Mutating an antibody Fv against the pyruvate ferredoxin oxidoreductase delta subunit

The target was the bacterial pyruvate ferredoxin oxidoreductase delta subunit, or possibly one domain of it: MYYVAKVDQEKCATYNCRQCTLFCPEANTLMFDEDKNAAYVVEDRCKGCALCVYVCSDLLKRDCITMEMVT

The starting Fv, with each chain numbered sequentially, was: VH: QVQLVQSGAEVQKPGASVKVSCKASGYDSDISLTNWVRQATGQGLEWMGWMLTYGGKTGYAQKFQGRVTLTRNTSISTAYMELTSLRSEDTAVYYCATYVLTKDPGDPPQEYWGQGTLVTVSS VL: DIQLTQSPSSLSASVGDSVTITCRASQGIGKNLAWYQQRPGKVPEVLIYAASKLESGVPSRFSGSGSGTDFTLTISSLQPEDVATYYCQKDNAIDQTFGQGTRLEIK

The two are predicted to dock like this:
Amino acid sequence: MYYVAKVDQEKCATYNCRQCTLFCPEANTLMFDEDKNAAYVVEDRCKGCALCVYVCSDLLKRDCITMEMVT
Amino acid sequence: QVQLVQSGAEVQKPGASVKVSCKASGYDSDISLTNWVRQATGQGLEWMGWMLTYGGKTGYAQKFQGRVTLTRNTSISTAYMELTSLRSEDTAVYYCATYVLTKDPGDPPQEYWGQGTLVTVSS
Amino acid sequence: DIQLTQSPSSLSASVGDSVTITCRASQGIGKNLAWYQQRPGKVPEVLIYAASKLESGVPSRFSGSGSGTDFTLTISSLQPEDVATYYCQKDNAIDQTFGQGTRLEIK
């Protein structure tokens, strides 16, 4: 089992923000969905580092990204 | 004001190494993503690699893999680019360019560039 | 690695003209593309991010479009201060590859 990031896209869309996508160290993993105006994670590429959670929640206080366990 | 101040110009011989510094000031975030880009006189921009200050993770352009090393000293807000086995083709201006986290909702991406550091490799 | 190819490599146009510069990515990149302007002797500055969004303070005569592999920068009503080299760049932080550049001159 391992952890991946998941974005609450409804909440994320309310901020008009994509800053988290600049800080993900894995190529083409944390991206921006223009139709939903929100970030999303390509789960197969996520290594579970949680930096996006730190940026969104701890630094920006927006709380749009959580880590979910995959079984 | 966010500022990136780079170390001064360098003259090096072929086969030597150079280490360029990029000191950041004027922001209140512990997180930045720093890119290194070079430009030979009259030529285009050439991306070299990135470093994420949080955790120190790096990635390098394939052309520079094995010759470039990106490091940082977080206590003095300074990033470093070291390029080894210098050749005359490495003569260029070297830039650091940093994305800095902003706290204002809806702000566009914030990117800042250093002033550039000329490295001359004379053969 | 993703490669960006710009066209044309250079162009010359008159004040008041409209010009178009294209950028083609070797793989699909969605809208993760920025356009930069580098005036002679200056550091590069971003004009357009996310393929079509104007950076703050950029004149509305600059516009960007495209997604996937084909992108366009358009400069309408050229001004003398638009003399520069223009670069496309993949704007995802982990692969920041630049196109080879397009040199614009005013004749």

All structures and binding outcomes here were predicted by computation, and none came from an experiment.

Step 1. VH K103L+D107S with VL D95R left predicted affinity essentially unchanged. In CDR-H3, Lys103 had only grazed target Leu59 and Leu60, whereas leucine packed against Leu60 and made a backbone hydrogen bond to target Arg62. VH Ser107 and VL Arg95 hardly reached the target. The starting Fv remained the best design so far.

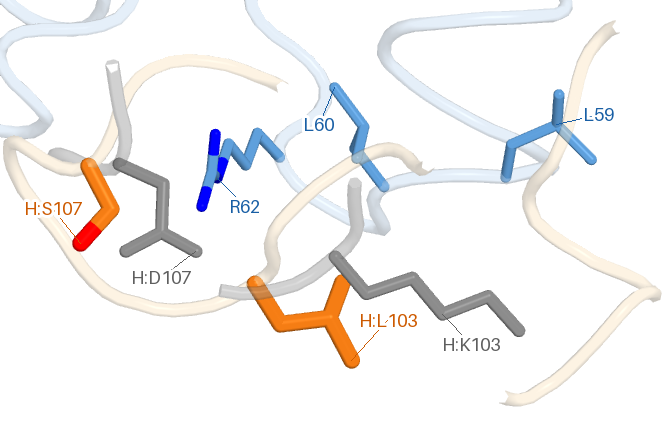
VH K103L+D107S near target Leu59, Leu60 and Arg62, with old side chains in gray, new ones in orange and target residues in blue. Throughout, dashed lines are the polar contacts of just the one model drawn; the text goes by what most predictions agree on, which may be fewer bonds.

Step 2. VH Y54D+T102S was neither favored nor disfavored by the calculation, and was not kept. In CDR-H2, Tyr54 had rested on target Leu51; aspartate instead hydrogen-bonded to the target's own Tyr54 and touched its Leu59. VH Ser102 retained only the backbone bond of threonine's two hydrogen bonds to target Gln19. The pose shifted, costing VH Ile31 and Leu52 their packing on target Phe23, so gains and losses may have cancelled.

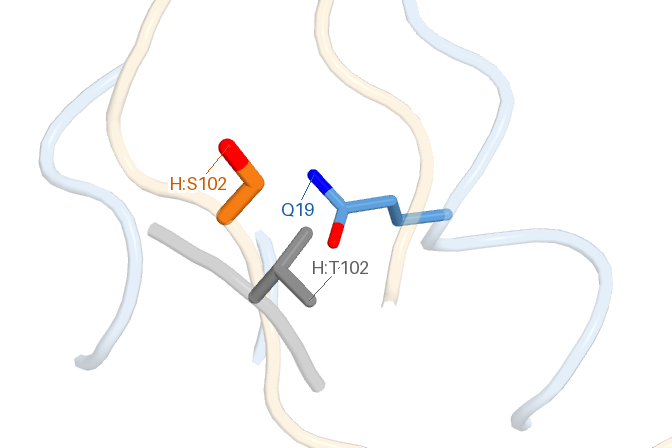
VH T102S beside target Gln19.

Step 3. VH L33N decreased predicted affinity and was dropped. This CDR-H1 leucine had lain at the edge of target Leu22 and Phe23. The variant could not be placed reliably, but a polar amide plausibly suited those nonpolar neighbors poorly.

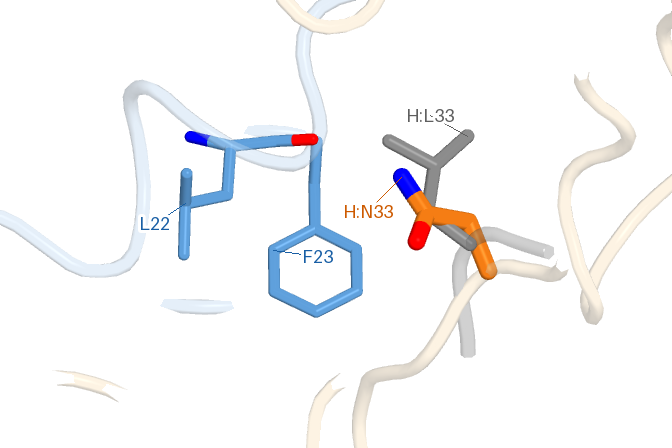
VH L33N, laid onto the earlier design's pose, near target Leu22 and Phe23.

Step 4. With VH K57N+L101A and VL K31N, predicted affinity decreased sharply, and none was kept. VH Leu101 had contacted target Gln19, Phe23, Val55, Leu59 and Leu60, a span that alanine is too small to cover. VH Lys57 had formed a salt bridge with target Glu26, and VL Lys31 had touched target Glu34. Losing the leucine was a likely cause, but the mutations came together and the new pose was uncertain.

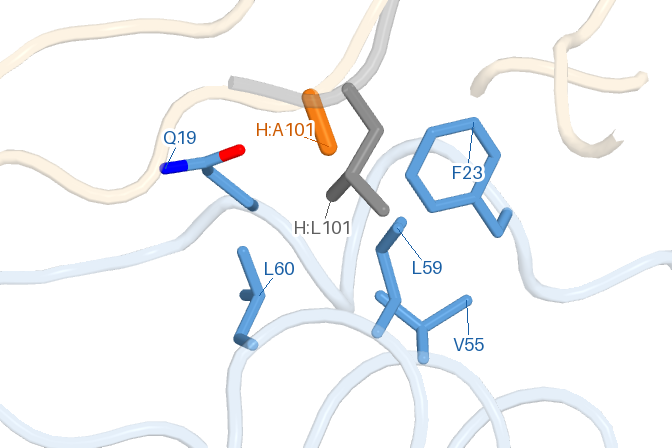
VH L101A among target Gln19, Phe23, Val55, Leu59 and Leu60.

Step 5. VH L52F+G55K with VL I94V increased predicted affinity, giving a new best design so far. VH Leu52 had touched target Phe23, Pro25 and Leu51; in a shifted pose, phenylalanine lay against target Phe23, Tyr54, Val55 and Leu59, a nonpolar surface suited to a broad ring. VH Lys55 just reached target Tyr54 and Asp58, where glycine had made no steady contact. In CDR-L3, Val94 kept isoleucine's contact with target Pro25 and exchanged Ala27 for Phe23 and Leu51. No single mutation could be credited.

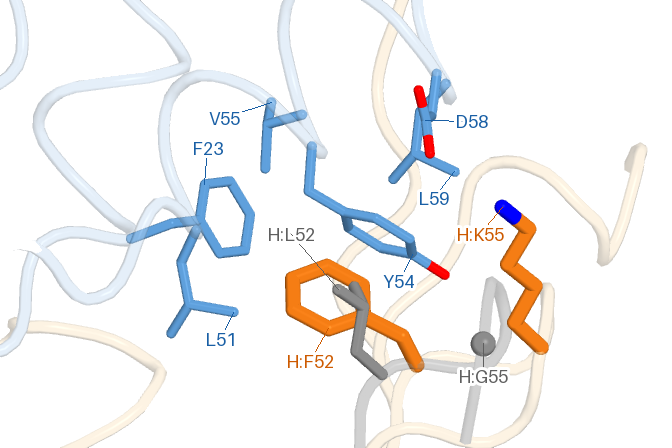
VH L52F+G55K near target Phe23, Tyr54, Val55, Asp58 and Leu59, with the old binder laid onto the new pose.

Step 6. VH L33F+K103R with VL V94Y was disfavored by the calculation and set aside. VH Phe33 and VL Tyr94 met the same target residues as their smaller predecessors, while VH Arg103 added contacts with target Leu59 and Leu60. However, CDR-H2 lost packing, including that of Trp50 on target Leu51. The extra bulk may have displaced that loop.

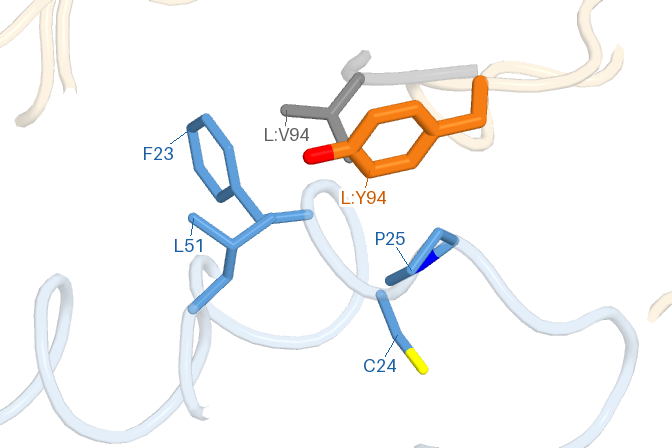
VL V94Y beside target Phe23, Cys24, Pro25 and Leu51.

Step 7. VH Y54D, this time alone, increased predicted affinity and was carried forward. The tyrosine had packed against target Tyr54 and Leu59, with a backbone hydrogen bond to the former. Aspartate still touched target Leu59 and hydrogen-bonded to target Tyr54, suggesting that a compact acceptor fitted better than a second ring. The difference from step 2 could have reflected either the new surroundings or the absence of VH T102S.

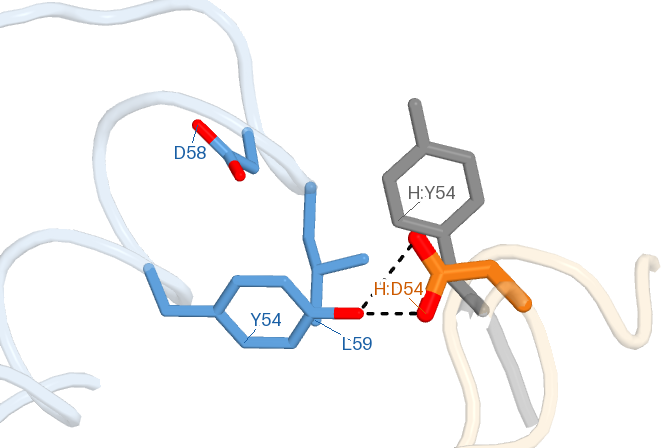
VH Y54D near target Tyr54, Asp58 and Leu59.

Step 8. VH L101W caused a large decrease in predicted affinity, so leucine stayed. Tryptophan hydrogen-bonded to target Gln19 and still touched Phe23 and Leu59, but lost leucine's contacts with target Val55 and Leu60. VH Phe52 also left target Val55, and VH Thr102 lost its backbone bond. The rigid indole probably fitted this patch badly, and new CDR-H3 backbone bonds to target Gln19 did not compensate.

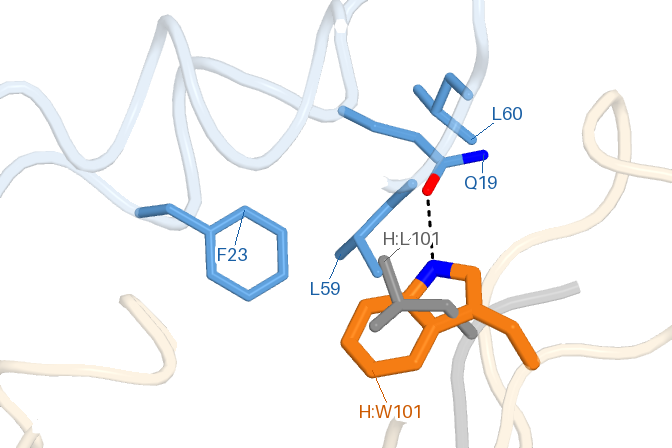
VH L101W near target Gln19, Phe23, Leu59 and Leu60, with the old binder laid onto the new pose.

Step 9. VH F52L+T102S was disfavored and discarded. Of phenylalanine's partners, VH Leu52 kept only target Tyr54, and the salt bridge that VH Lys55 had by now formed with target Asp58 disappeared. VH Ser102 preserved the backbone bond to target Gln19, making the missing ring the likelier explanation.

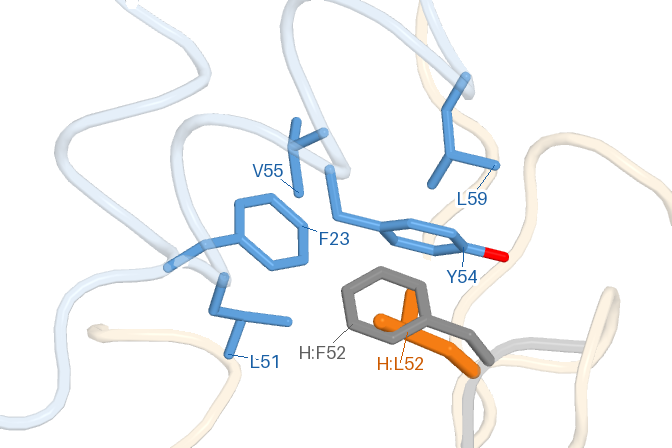
VH F52L among target Phe23, Leu51, Tyr54, Val55 and Leu59.

Step 10. After VH D54I, predicted affinity decreased steeply, and aspartate was retained. Isoleucine packed against target Tyr54, but its side chain could not hydrogen-bond, and neighboring VH Lys55 lost its salt bridge to target Asp58. Together with step 7, this suggested that a small polar group mattered more here than hydrophobic contact.

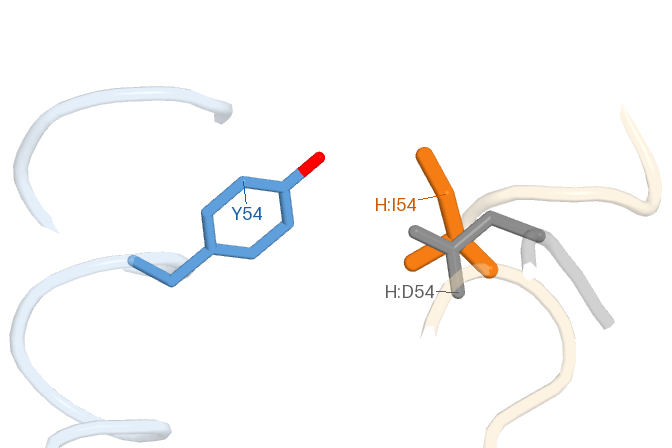
VH D54I beside target Tyr54, with the old binder laid onto the new pose.

Step 11. VH P105L with VL I29V decreased predicted affinity and was not adopted. VH Leu105 packed against target Tyr15, which proline had only brushed, while VL residue 29 stayed marginal near target Asn28. The contacts did not explain the decrease, although proline may have helped hold CDR-H3 in shape.

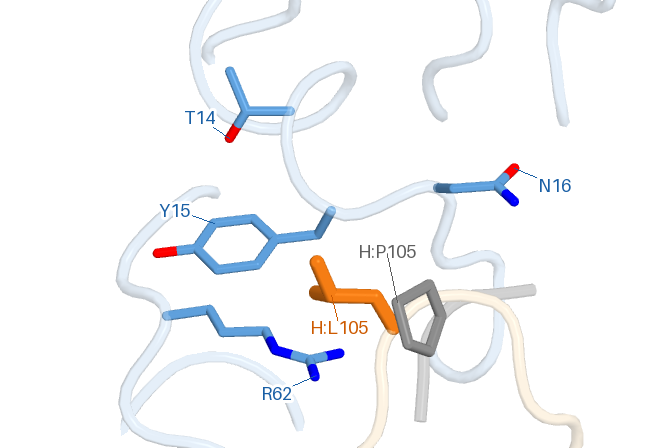
VH P105L near target Thr14, Tyr15, Asn16 and Arg62.

Step 12. VH F52Y+D107F with VL N92R was strongly disfavored by the calculation and rejected. VH Tyr52 touched target Phe23 and Leu51 but gave up Tyr54, Val55 and Leu59, perhaps because its hydroxyl was costly to bury. VH residue 107 remained peripheral. VL Arg92 kept asparagine's bond to the target Cys24 backbone and added contacts with target Leu22, Pro25 and Glu26, which did not rescue the combination.

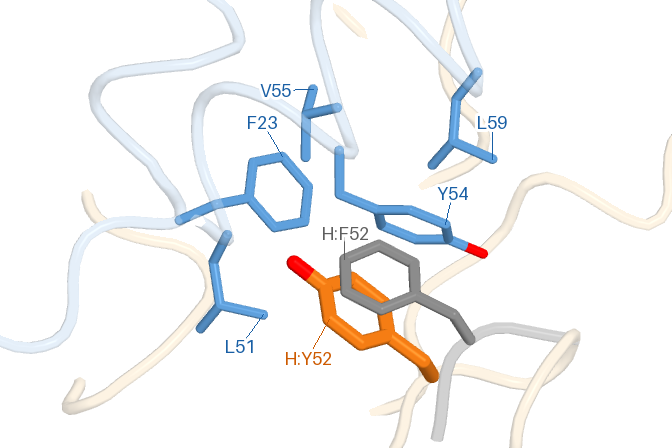
VH F52Y among target Phe23, Leu51, Tyr54, Val55 and Leu59.

Step 13. With VH D30I, predicted affinity decreased, so the mutation was dropped. This CDR-H1 aspartate had only skimmed target Leu59, and isoleucine made no lasting contact. The effect may have been indirect, since VH Lys55 lost its salt bridge and VH Leu101 no longer touched target Gln19.

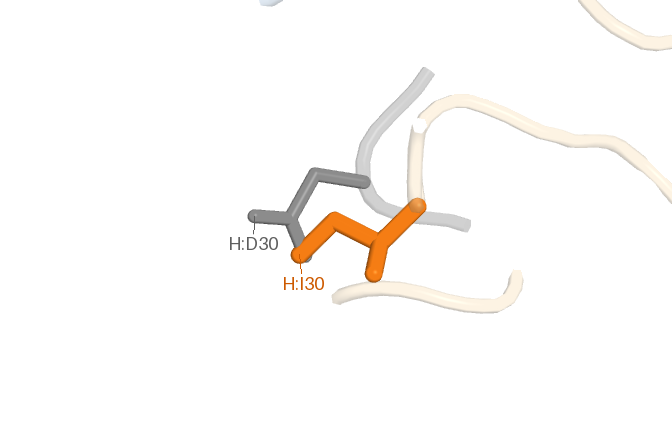
VH D30I, with no target residue close enough to be drawn.

Step 14. VH F52Y+G106T with VL I29R greatly decreased predicted affinity and was discarded. No dependable pose emerged. VH Phe52 had covered the nonpolar patch, VH Gly106 had bonded backbone to backbone with target Asn16, and VL Ile29 had been peripheral. Tyrosine at VH 52 was again a suspect, though not isolated, and threonine may have resisted a backbone shape open to glycine.

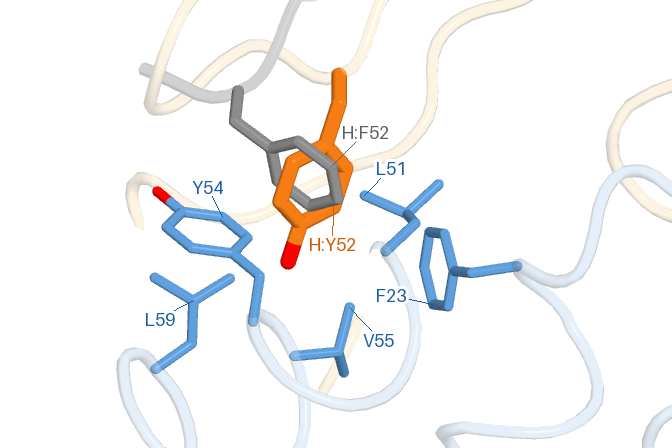
VH F52Y with target Phe23, Leu51, Tyr54, Val55 and Leu59.

Step 15. VH L33R+T102W with VL A93F was heavily disfavored and also discarded. VH Leu33 and VL Ala93 had both packed against target Phe23, while the backbones of VL Ala93 and VH Thr102 had bonded to target Leu22 and Gln19, respectively. Adding charge and bulk probably disrupted this close fit, but the modelled complex was too uncertain to show how.

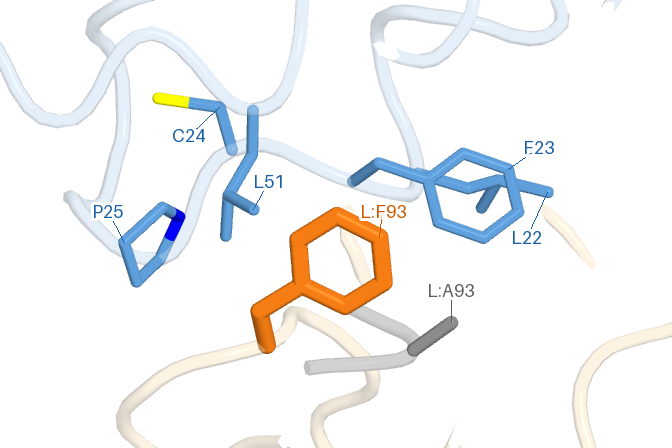
VL A93F, laid onto the earlier design's pose, near target Leu22, Phe23, Cys24, Pro25 and Leu51.

Step 16. VL N32Q+D91E was favored by the calculation and became part of the best design so far. Each mutation added one methylene while preserving the functional group. In CDR-L1, Gln32 hydrogen-bonded to the backbone of target Thr21, where asparagine had made no steady contact. In CDR-L3, Glu91 packed against target Leu22, which aspartate had scarcely reached. Extra reach was the likely benefit, though the two were not tested separately.

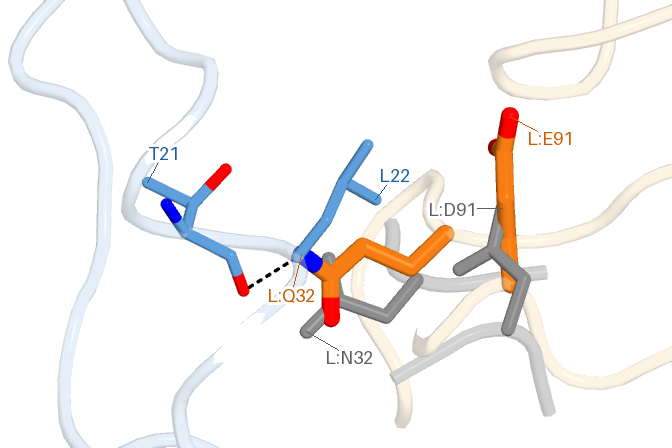
VL N32Q+D91E beside target Thr21 and Leu22.

Step 17. For VH D30A+G106W+D107E, predicted affinity decreased, and nothing was carried forward. VH Trp106 packed against target Asn16 but lost glycine's backbone hydrogen bond to it, possibly a poor exchange. VH Ala30 stayed at the fringe of target Leu59, and VH Glu107 lost aspartate's faint contact with target Gln19.

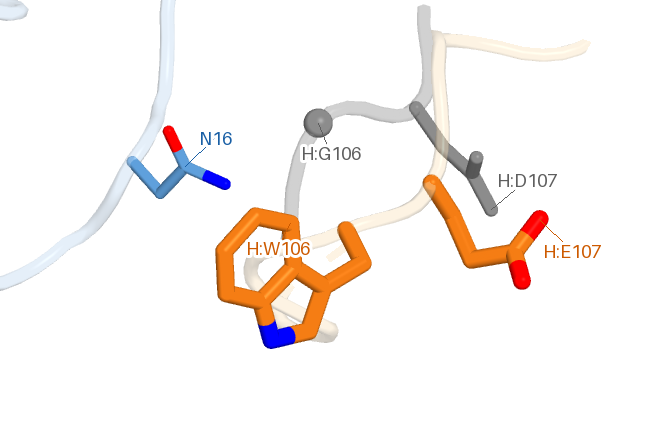
VH G106W+D107E near target Asn16.

Step 18. VH D107T with VL V94L was disfavored and left out. VH residue 107 still only grazed target Gln19. VL Leu94 kept target Phe23 and Pro25 but traded Leu51 for Cys24. Meanwhile, VH Leu101 lost target Val55 and VL Glu91 lost target Leu22. As in step 6, a side chain larger than valine may have unsettled the surrounding packing.

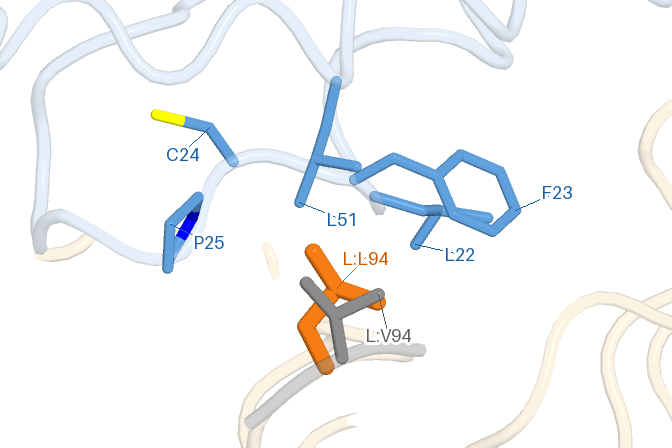
VL V94L near target Leu22, Phe23, Cys24, Pro25 and Leu51.

The best design overall came from step 16 and carried VH L52F+Y54D+G55K and VL N32Q+D91E+I94V. Its predicted affinity was far higher than the starting Fv's, and its interface was modelled with confidence. Its sequence was: VH: QVQLVQSGAEVQKPGASVKVSCKASGYDSDISLTNWVRQATGQGLEWMGWMFTDKGKTGYAQKFQGRVTLTRNTSISTAYMELTSLRSEDTAVYYCATYVLTKDPGDPPQEYWGQGTLVTVSS VL: DIQLTQSPSSLSASVGDSVTITCRASQGIGKQLAWYQQRPGKVPEVLIYAASKLESGVPSRFSGSGSGTDFTLTISSLQPEDVATYYCQKENAVDQTFGQGTRLEIK

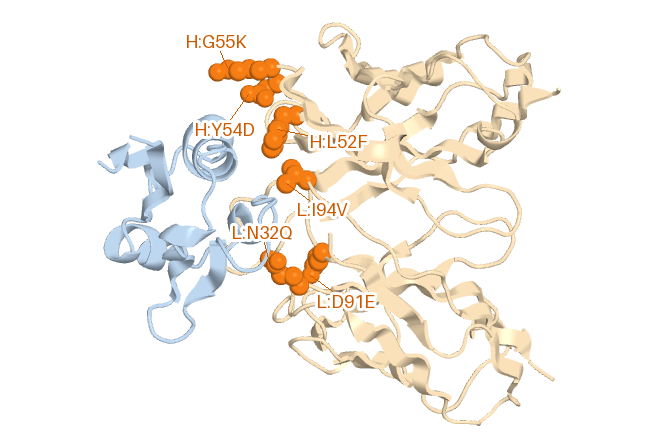
The whole final complex, with the target in pale blue, the binder in pale orange and the side chains that differ from the start as orange spheres.

The predictions favored closely fitted nonpolar side chains over target Phe23, Leu51, Val55, Leu59 and Leu60. VH Phe52 and Leu101 formed the center, supported by VH Leu33 and Trp50 and the small VL Ala93 and Val94. Around them, the favored design placed polar groups of suitable length: VH Asp54 at target Tyr54, VH Lys55 at target Asp58, and VL Gln32 and Glu91 at target Thr21 and Leu22. It also kept backbone hydrogen bonds from VH Thr102 and Gly106 to target Gln19 and Asn16.

The clearest changes to avoid, according to the predictions, were tryptophan at VH 101 and isoleucine at VH 54, followed by asparagine at VH 33 and isoleucine at VH 30. Combined mutations argued less directly against replacing VH Phe52, Pro105 or Gly106, shrinking VH Leu101, or enlarging VL Ala93 or Val94. Added contacts at the rim generally did not repay lost packing on the target's nonpolar patch.